# A minibinder against a YqeY-like protein

The binder covered a helical surface of the YqeY-like protein, where glycines, threonines and hydrophobic side chains lay among charged arginine, lysine and glutamate residues.

Target sequence: MLIKQIKSDQEDARRAKAALTATLLTTLIGEAMMVAKNDQREAPTDDEVKEVIGRFVKGIRDTRAALEKAGTPADDPRLVTLEEERLVLVRYLPQQLTEAELTSIVTGILEADAKADMKSVMSALKGKYAGQYDGKLASTIVKKALGL

Starting binder, 93 residues: SEEIDNKLITKYEAWRILARYLLGLAIKLAKKYGGDDNDGSDLLQEFVAYHVLSEALSGDKDGVITIKKLKEIMKEQQELLIDFAEEYFKALQ

Folding the sequences together gives this model.
Amino acid sequence: MLIKQIKSDQEDARRAKAALTATLLTTLIGEAMMVAKNDQREAPTDDEVKEVIGRFVKGIRDTRAALEKAGTPADDPRLVTLEEERLVLVRYLPQQLTEAELTSIVTGILEADAKADMKSVMSALKGKYAGQYDGKLASTIVKKALGL
Amino acid sequence: SEEIDNKLITKYEAWRILARYLLGLAIKLAKKYGGDDNDGSDLLQEFVAYHVLSEALSGDKDGVITIKKLKEIMKEQQELLIDFAEEYFKALQ
């Protein structure tokens, strides 16, 4: 579970005396746990945690834009800190597959399974790459690869 | 001071300032009740799950707040955290 990994990483940050990371993860955990508690559940799902992370990343992006618009130089400690925080957070998000990467994966699935059909290929993508691709794009790529 | 109070910061910057402030307070409160830094971190995590810290970040479009507003929020959240800590550590006994 993603929330368990984040909790473990927060403990590691405290032990390493990485105060900026520890503070970031402490409040991330609190925000994510609030989502579950509002629905009377014990823990947030991985998708709920990723949504909270996305809100934090958006906040970082907007802050960077505001500082850059104000003429803040790229080596300003605030911009450096924002990038460090962003790098911590994006590690928990799935890296998105490019269209080329997704096409290569689909082709590989078809080469490994002569009986593959639309349902089996989409299920295989979901099994290993869930959340790393757009479903509409994947469907289009699979259809093309099957000659449909 | 009035010039500083009217200065705008992003909601994310405000959240970072508030979080660092409240963590420091949470650690002091945990130690007052016989705990350590870890107990303070746990206190803050539970507090954030029940209290409005997330409203500075969640549900809104991109925005800014004044330093004056941030100071008001810090005072309110400090008072809430102090009260929450008493109940939190009492329940652990």

All structures and binding effects were computed, not measured. Each trial mutated the current lead, initially the starting binder, and was compared with it.

## Trial 1: alanine 19 to leucine

For alanine 19 to leucine, the predicted effect on binding was unfavorable. The alanine, in binder helix 2, only grazed target Thr27. The variant could not be placed reliably on the target, so crowding by leucine remained a guess.

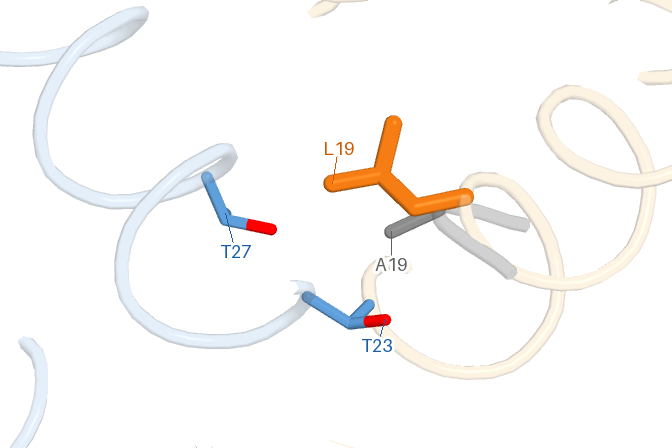
Alanine 19 to leucine, with the old side chain gray, the new one orange, and target Thr23 and Thr27 blue. In every panel, a dashed line is a polar contact in that particular model; the text counts only contacts that most of the models share.

## Trial 2: valine 52 to serine

Predicted affinity increased following valine 52 to serine, and this variant became the current lead. The valine, in a binder loop, had no consistent partner. Serine hydrogen-bonded to target Glu31 and rested against Met34, which binder Glu55 now also touched. A small hydroxyl probably suited the neighboring carboxylate better than a hydrocarbon branch did.

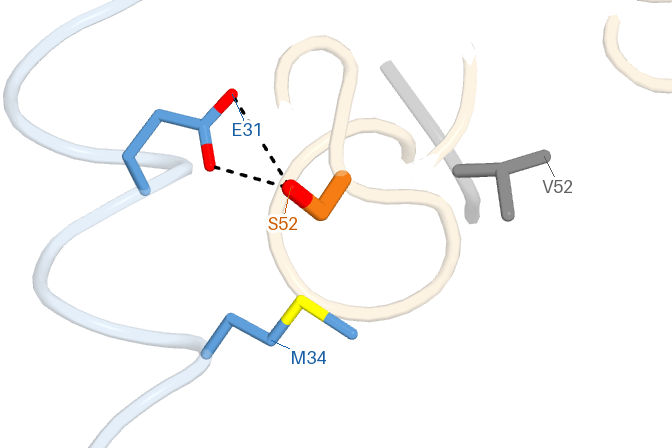
Valine 52 to serine, with target Glu31 and Met34.

## Trial 3: glutamine 45 to tyrosine, valine 48 to asparagine

Modeling suggested that, with glutamine 45 to tyrosine and valine 48 to asparagine, the binder lost affinity. In binder helix 3, Tyr45 kept glutamine's contact with target Ile29. Binder Val48 had packed against target Gly30 and Glu31, whereas asparagine hydrogen-bonded to both and packed only against the glycine. The new bonds may not have repaid the cost of burying an amide, but neither mutation was tested alone.

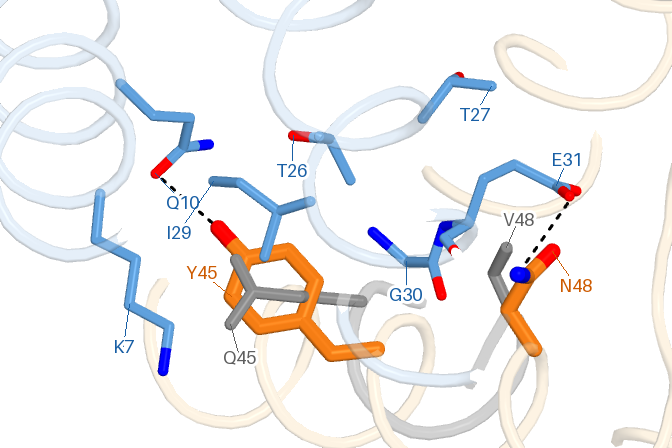
Glutamine 45 to tyrosine and valine 48 to asparagine, with target Ile29, Gly30 and Glu31.

## Trial 4: tyrosine 12 to tryptophan

Mutating tyrosine 12 to tryptophan was expected to leave binding about the same. From binder helix 2, tyrosine covered target Gly59, Ile60, Leu82 and Glu85, hydrogen-bonding to the last. Tryptophan kept that bond and exchanged Leu82 for Leu24 and Phe56. Binder Ser54 and Glu55 lost contacts, perhaps offsetting the broader ring, and the current lead stood.

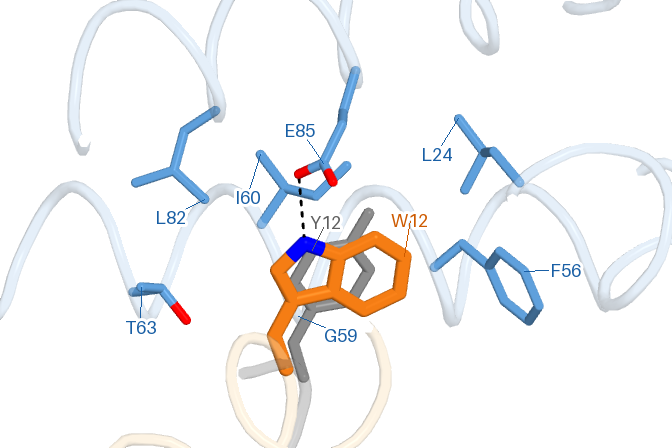
Tyrosine 12 to tryptophan, with target Leu24, Phe56, Leu82 and Glu85.

## Trial 5: alanine 19 to methionine, serine 41 to lysine

The computed verdict on alanine 19 to methionine with serine 41 to lysine was unfavorable. Methionine reached target Thr23 as well as Thr27, while lysine, in binder helix 3, touched target Arg14 as serine had. Binder Leu44, Ala49 and Glu55 lost packing. Either crowding by methionine or repulsion between lysine and arginine could have contributed.

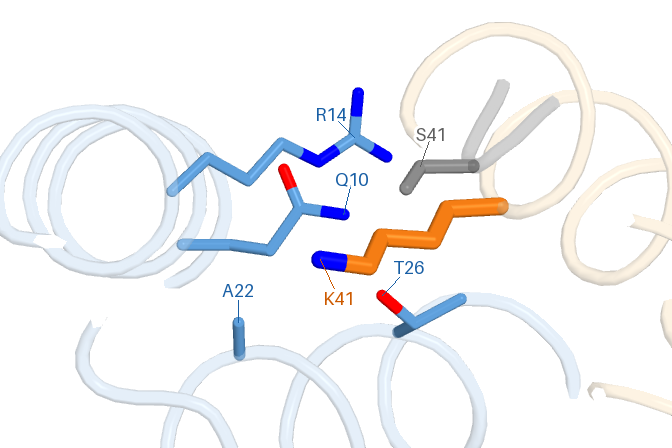
Serine 41 to lysine, with target Gln10, Arg14, Ala22 and Thr26.

## Trial 6: tyrosine 12 to arginine

Modeled affinity fell sharply following tyrosine 12 to arginine. No dependable bound arrangement emerged, so new contacts could not be read. Although target Glu85 offered an opposite charge, the largely nonpolar patch beside it probably needed an aromatic ring.

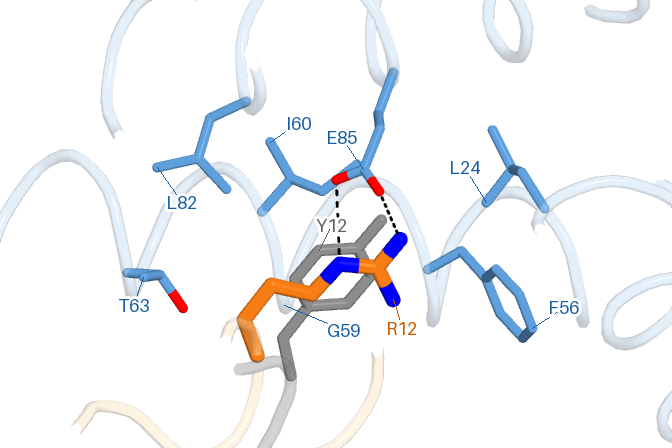
Tyrosine 12 to arginine, with target Gly59, Ile60, Leu82 and Glu85.

## Trial 7: glutamate 13 to tyrosine

Modeling suggested that the binder retained its affinity upon mutating glutamate 13 to tyrosine. This helix 2 position still touched target Thr63 and now reached Arg78, while binder Ala49 lost target Met33. The added reach brought no clear benefit, and the mutation was not kept.

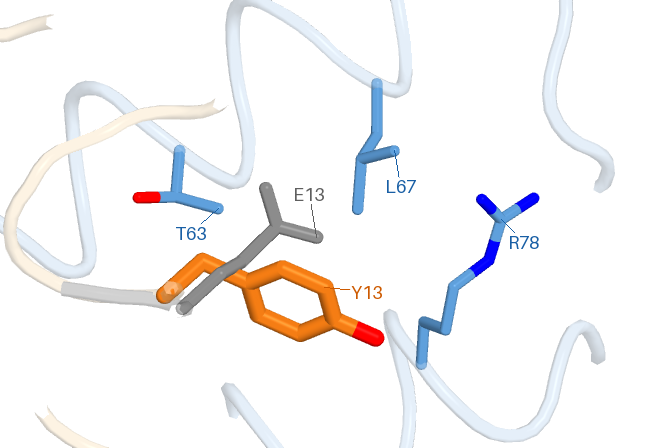
Glutamate 13 to tyrosine, with target Thr63, Leu67 and Arg78.

## Trial 8: serine 41 to tyrosine

Mutating serine 41 to tyrosine was predicted to make binding much tighter. Serine had touched only target Arg14, whereas tyrosine also lay against Ala22 and Thr26, and binder Leu44 gained target Thr27. The ring plausibly covered surface that serine left open. Tyr41 joined Ser52 in the current lead.

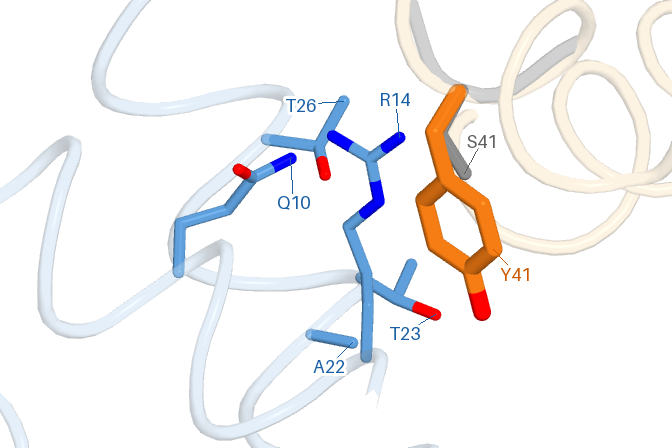
Serine 41 to tyrosine, with target Arg14, Ala22 and Thr26.

## Trial 9: tyrosine 50 to isoleucine

For tyrosine 50 to isoleucine, the binding prediction was unfavorable. Tyrosine, in binder helix 3, had rested on target Lys37, but isoleucine only brushed Lys37 and Met34. An aromatic face can lie along a lysine side chain, which the shorter, branched residue apparently could not match.

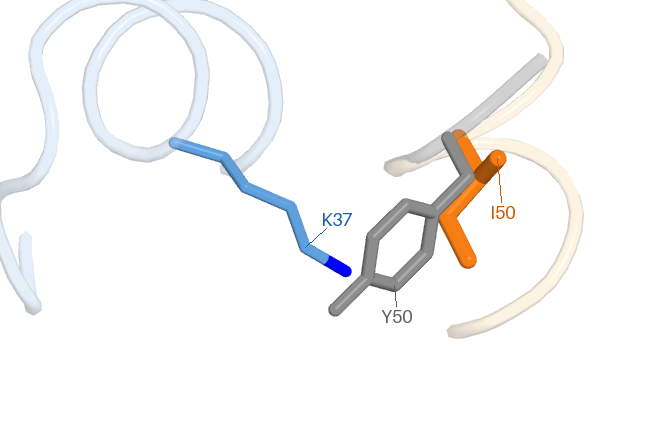
Tyrosine 50 to isoleucine, with target Lys37.

## Trial 10: tyrosine 41 to alanine

Relative to the current lead, computed affinity dropped steeply following tyrosine 41 to alanine. The methyl group still touched target Arg14 but no longer reached Ala22 or Thr26. This supported the inference that tyrosine's advantage came from its coverage, rather than simply from removing serine.

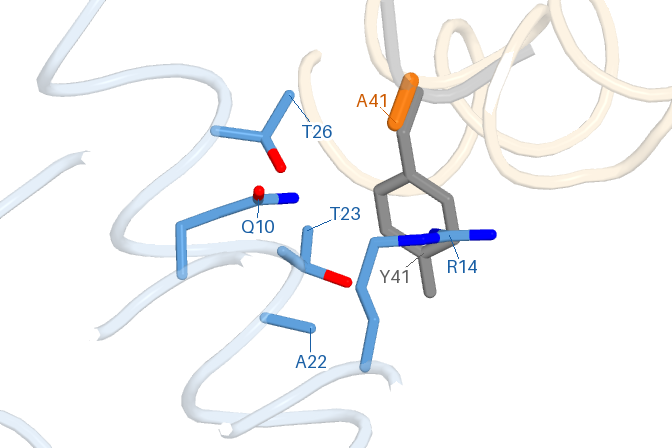
Tyrosine 41 to alanine, with target Arg14, Ala22 and Thr26.

## Trial 11: tyrosine 12 to tryptophan, tryptophan 15 to phenylalanine

Modeling indicated that, with tyrosine 12 to tryptophan and tryptophan 15 to phenylalanine, the binder gained affinity. Binder Trp12 again traded target Leu82 for Leu24 and Phe56. One turn along the binder helix, Phe15 kept target Thr27 and Phe56 but gave up Leu24. Binder Arg16 gained packing against target Leu24 and Glu85, plus a hydrogen bond to the Leu20 backbone.

Trp12 alone had been neutral in an earlier lead, so the smaller ring may have made room for its neighbors, though Phe15 was never tested separately. Both mutations were carried forward.

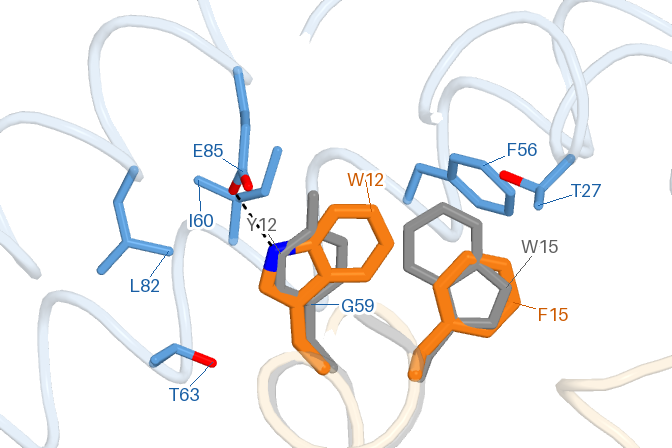
Tyrosine 12 to tryptophan and tryptophan 15 to phenylalanine, with target Thr27, Phe56, Ile60 and Glu85.

## Trial 12: glutamate 13 to glutamine

Mutating glutamate 13 to glutamine was expected to make little difference to binding. Both side chains leaned on target Thr63, suggesting that the charge mattered little here. The current lead kept glutamate.

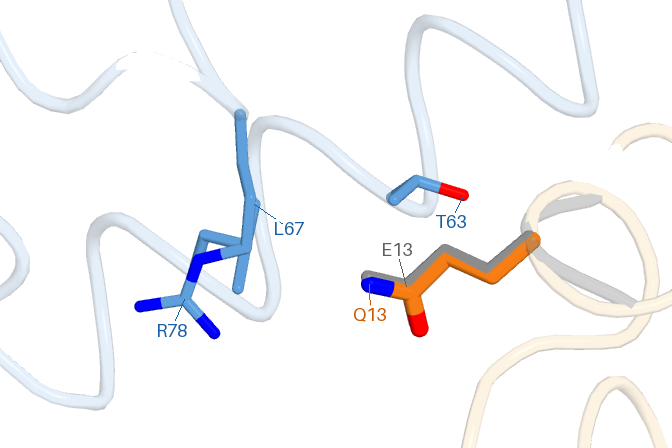
Glutamate 13 to glutamine, with target Thr63, Leu67 and Arg78.

## Trial 13: leucine 44 to threonine

The modeled verdict on leucine 44 to threonine was neutral. From binder helix 3, either residue met target Thr26, a contact that apparently did not require leucine's bulk. Leucine stayed.

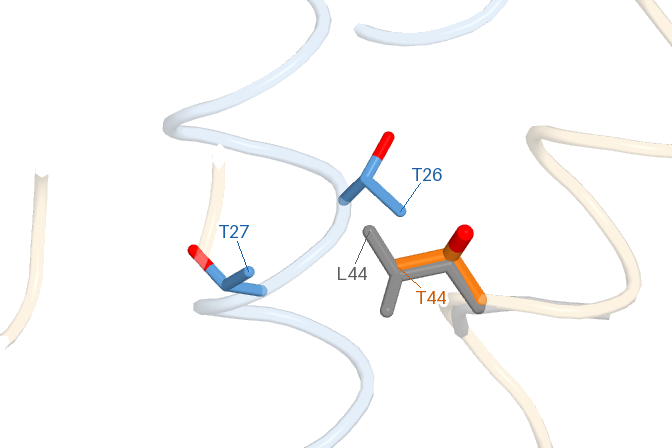
Leucine 44 to threonine, with target Thr26 and Thr27.

## Trial 14: arginine 20 to proline, asparagine 38 to methionine

Predicted affinity decreased following arginine 20 to proline and asparagine 38 to methionine. Proline sat against target Thr23, which arginine had scarcely reached. Methionine, in binder helix 3, preserved packing and a backbone hydrogen bond with target Arg14 but lost asparagine's side-chain bond. Binder Arg16 also lost target Leu20 and Leu24. Proline may have distorted helix 2, but its effect could not be separated from methionine's.

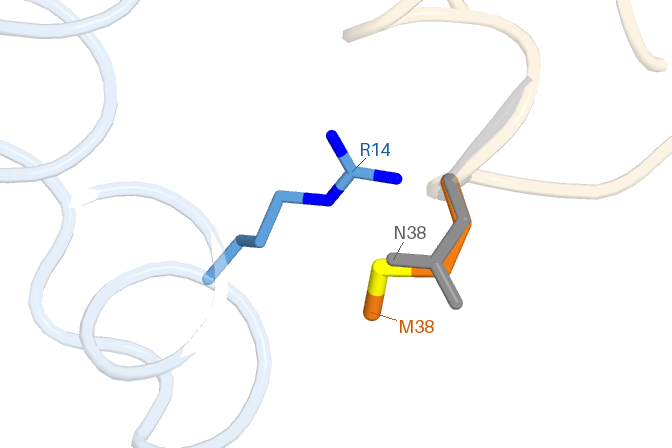
Asparagine 38 to methionine, with target Arg14.

## Trial 15: valine 48 to tyrosine

Mutating valine 48 to tyrosine was predicted to weaken binding. The ring kept target Gly30 and exchanged Glu31 for Thr26 and Thr27, while binder Arg16 lost contacts with target Leu20, Leu24 and Glu85. Bulk opposite the glycine may have shifted the closely packed helices.

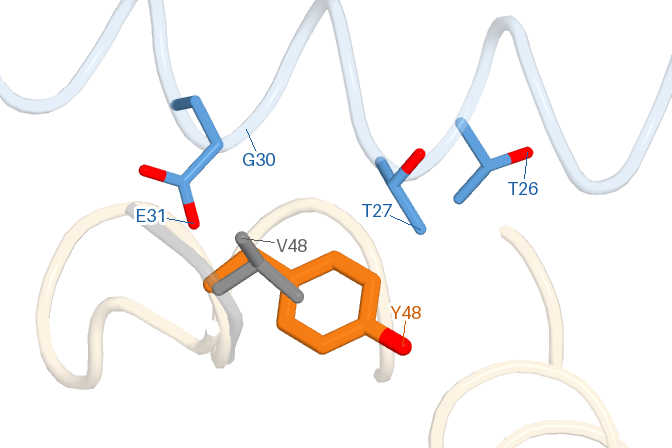
Valine 48 to tyrosine, with target Thr26, Thr27, Gly30 and Glu31.

## The best design and what the predictions favored

The trial 11 variant, carrying Trp12, Phe15, Tyr41 and Ser52, ranked best. It had a confidently modeled interface and was predicted to bind far better than the starting binder.

Final sequence: SEEIDNKLITKWEAFRILARYLLGLAIKLAKKYGGDDNDGYDLLQEFVAYHSLSEALSGDKDGVITIKKLKEIMKEQQELLIDFAEEYFKALQ

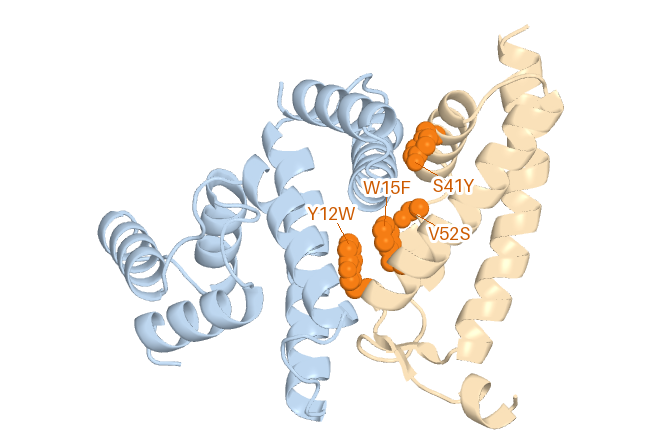
The final complex, with the target pale blue, the binder pale orange, and side chains differing from the start as orange spheres.

The predictions favored aromatic side chains on the binder: Tyr41 over target Arg14 and Ala22, Trp12 paired with Phe15 around target Phe56, and Tyr50 along target Lys37. Near target Gly30 and Glu31, they favored a compact valine at binder position 48 and a small hydrogen-bond donor at 52. Binder Arg16, Asp42 and Glu46 formed modeled salt bridges with target Glu85, Arg14 and Lys37, respectively, though none was varied. Binder positions 13 and 44 tolerated the substitutions tried.

The predictions argued most strongly against arginine at binder position 12 and a small residue at 41. They also disfavored extra bulk at 19 or 48 and replacing the ring at 50 with isoleucine.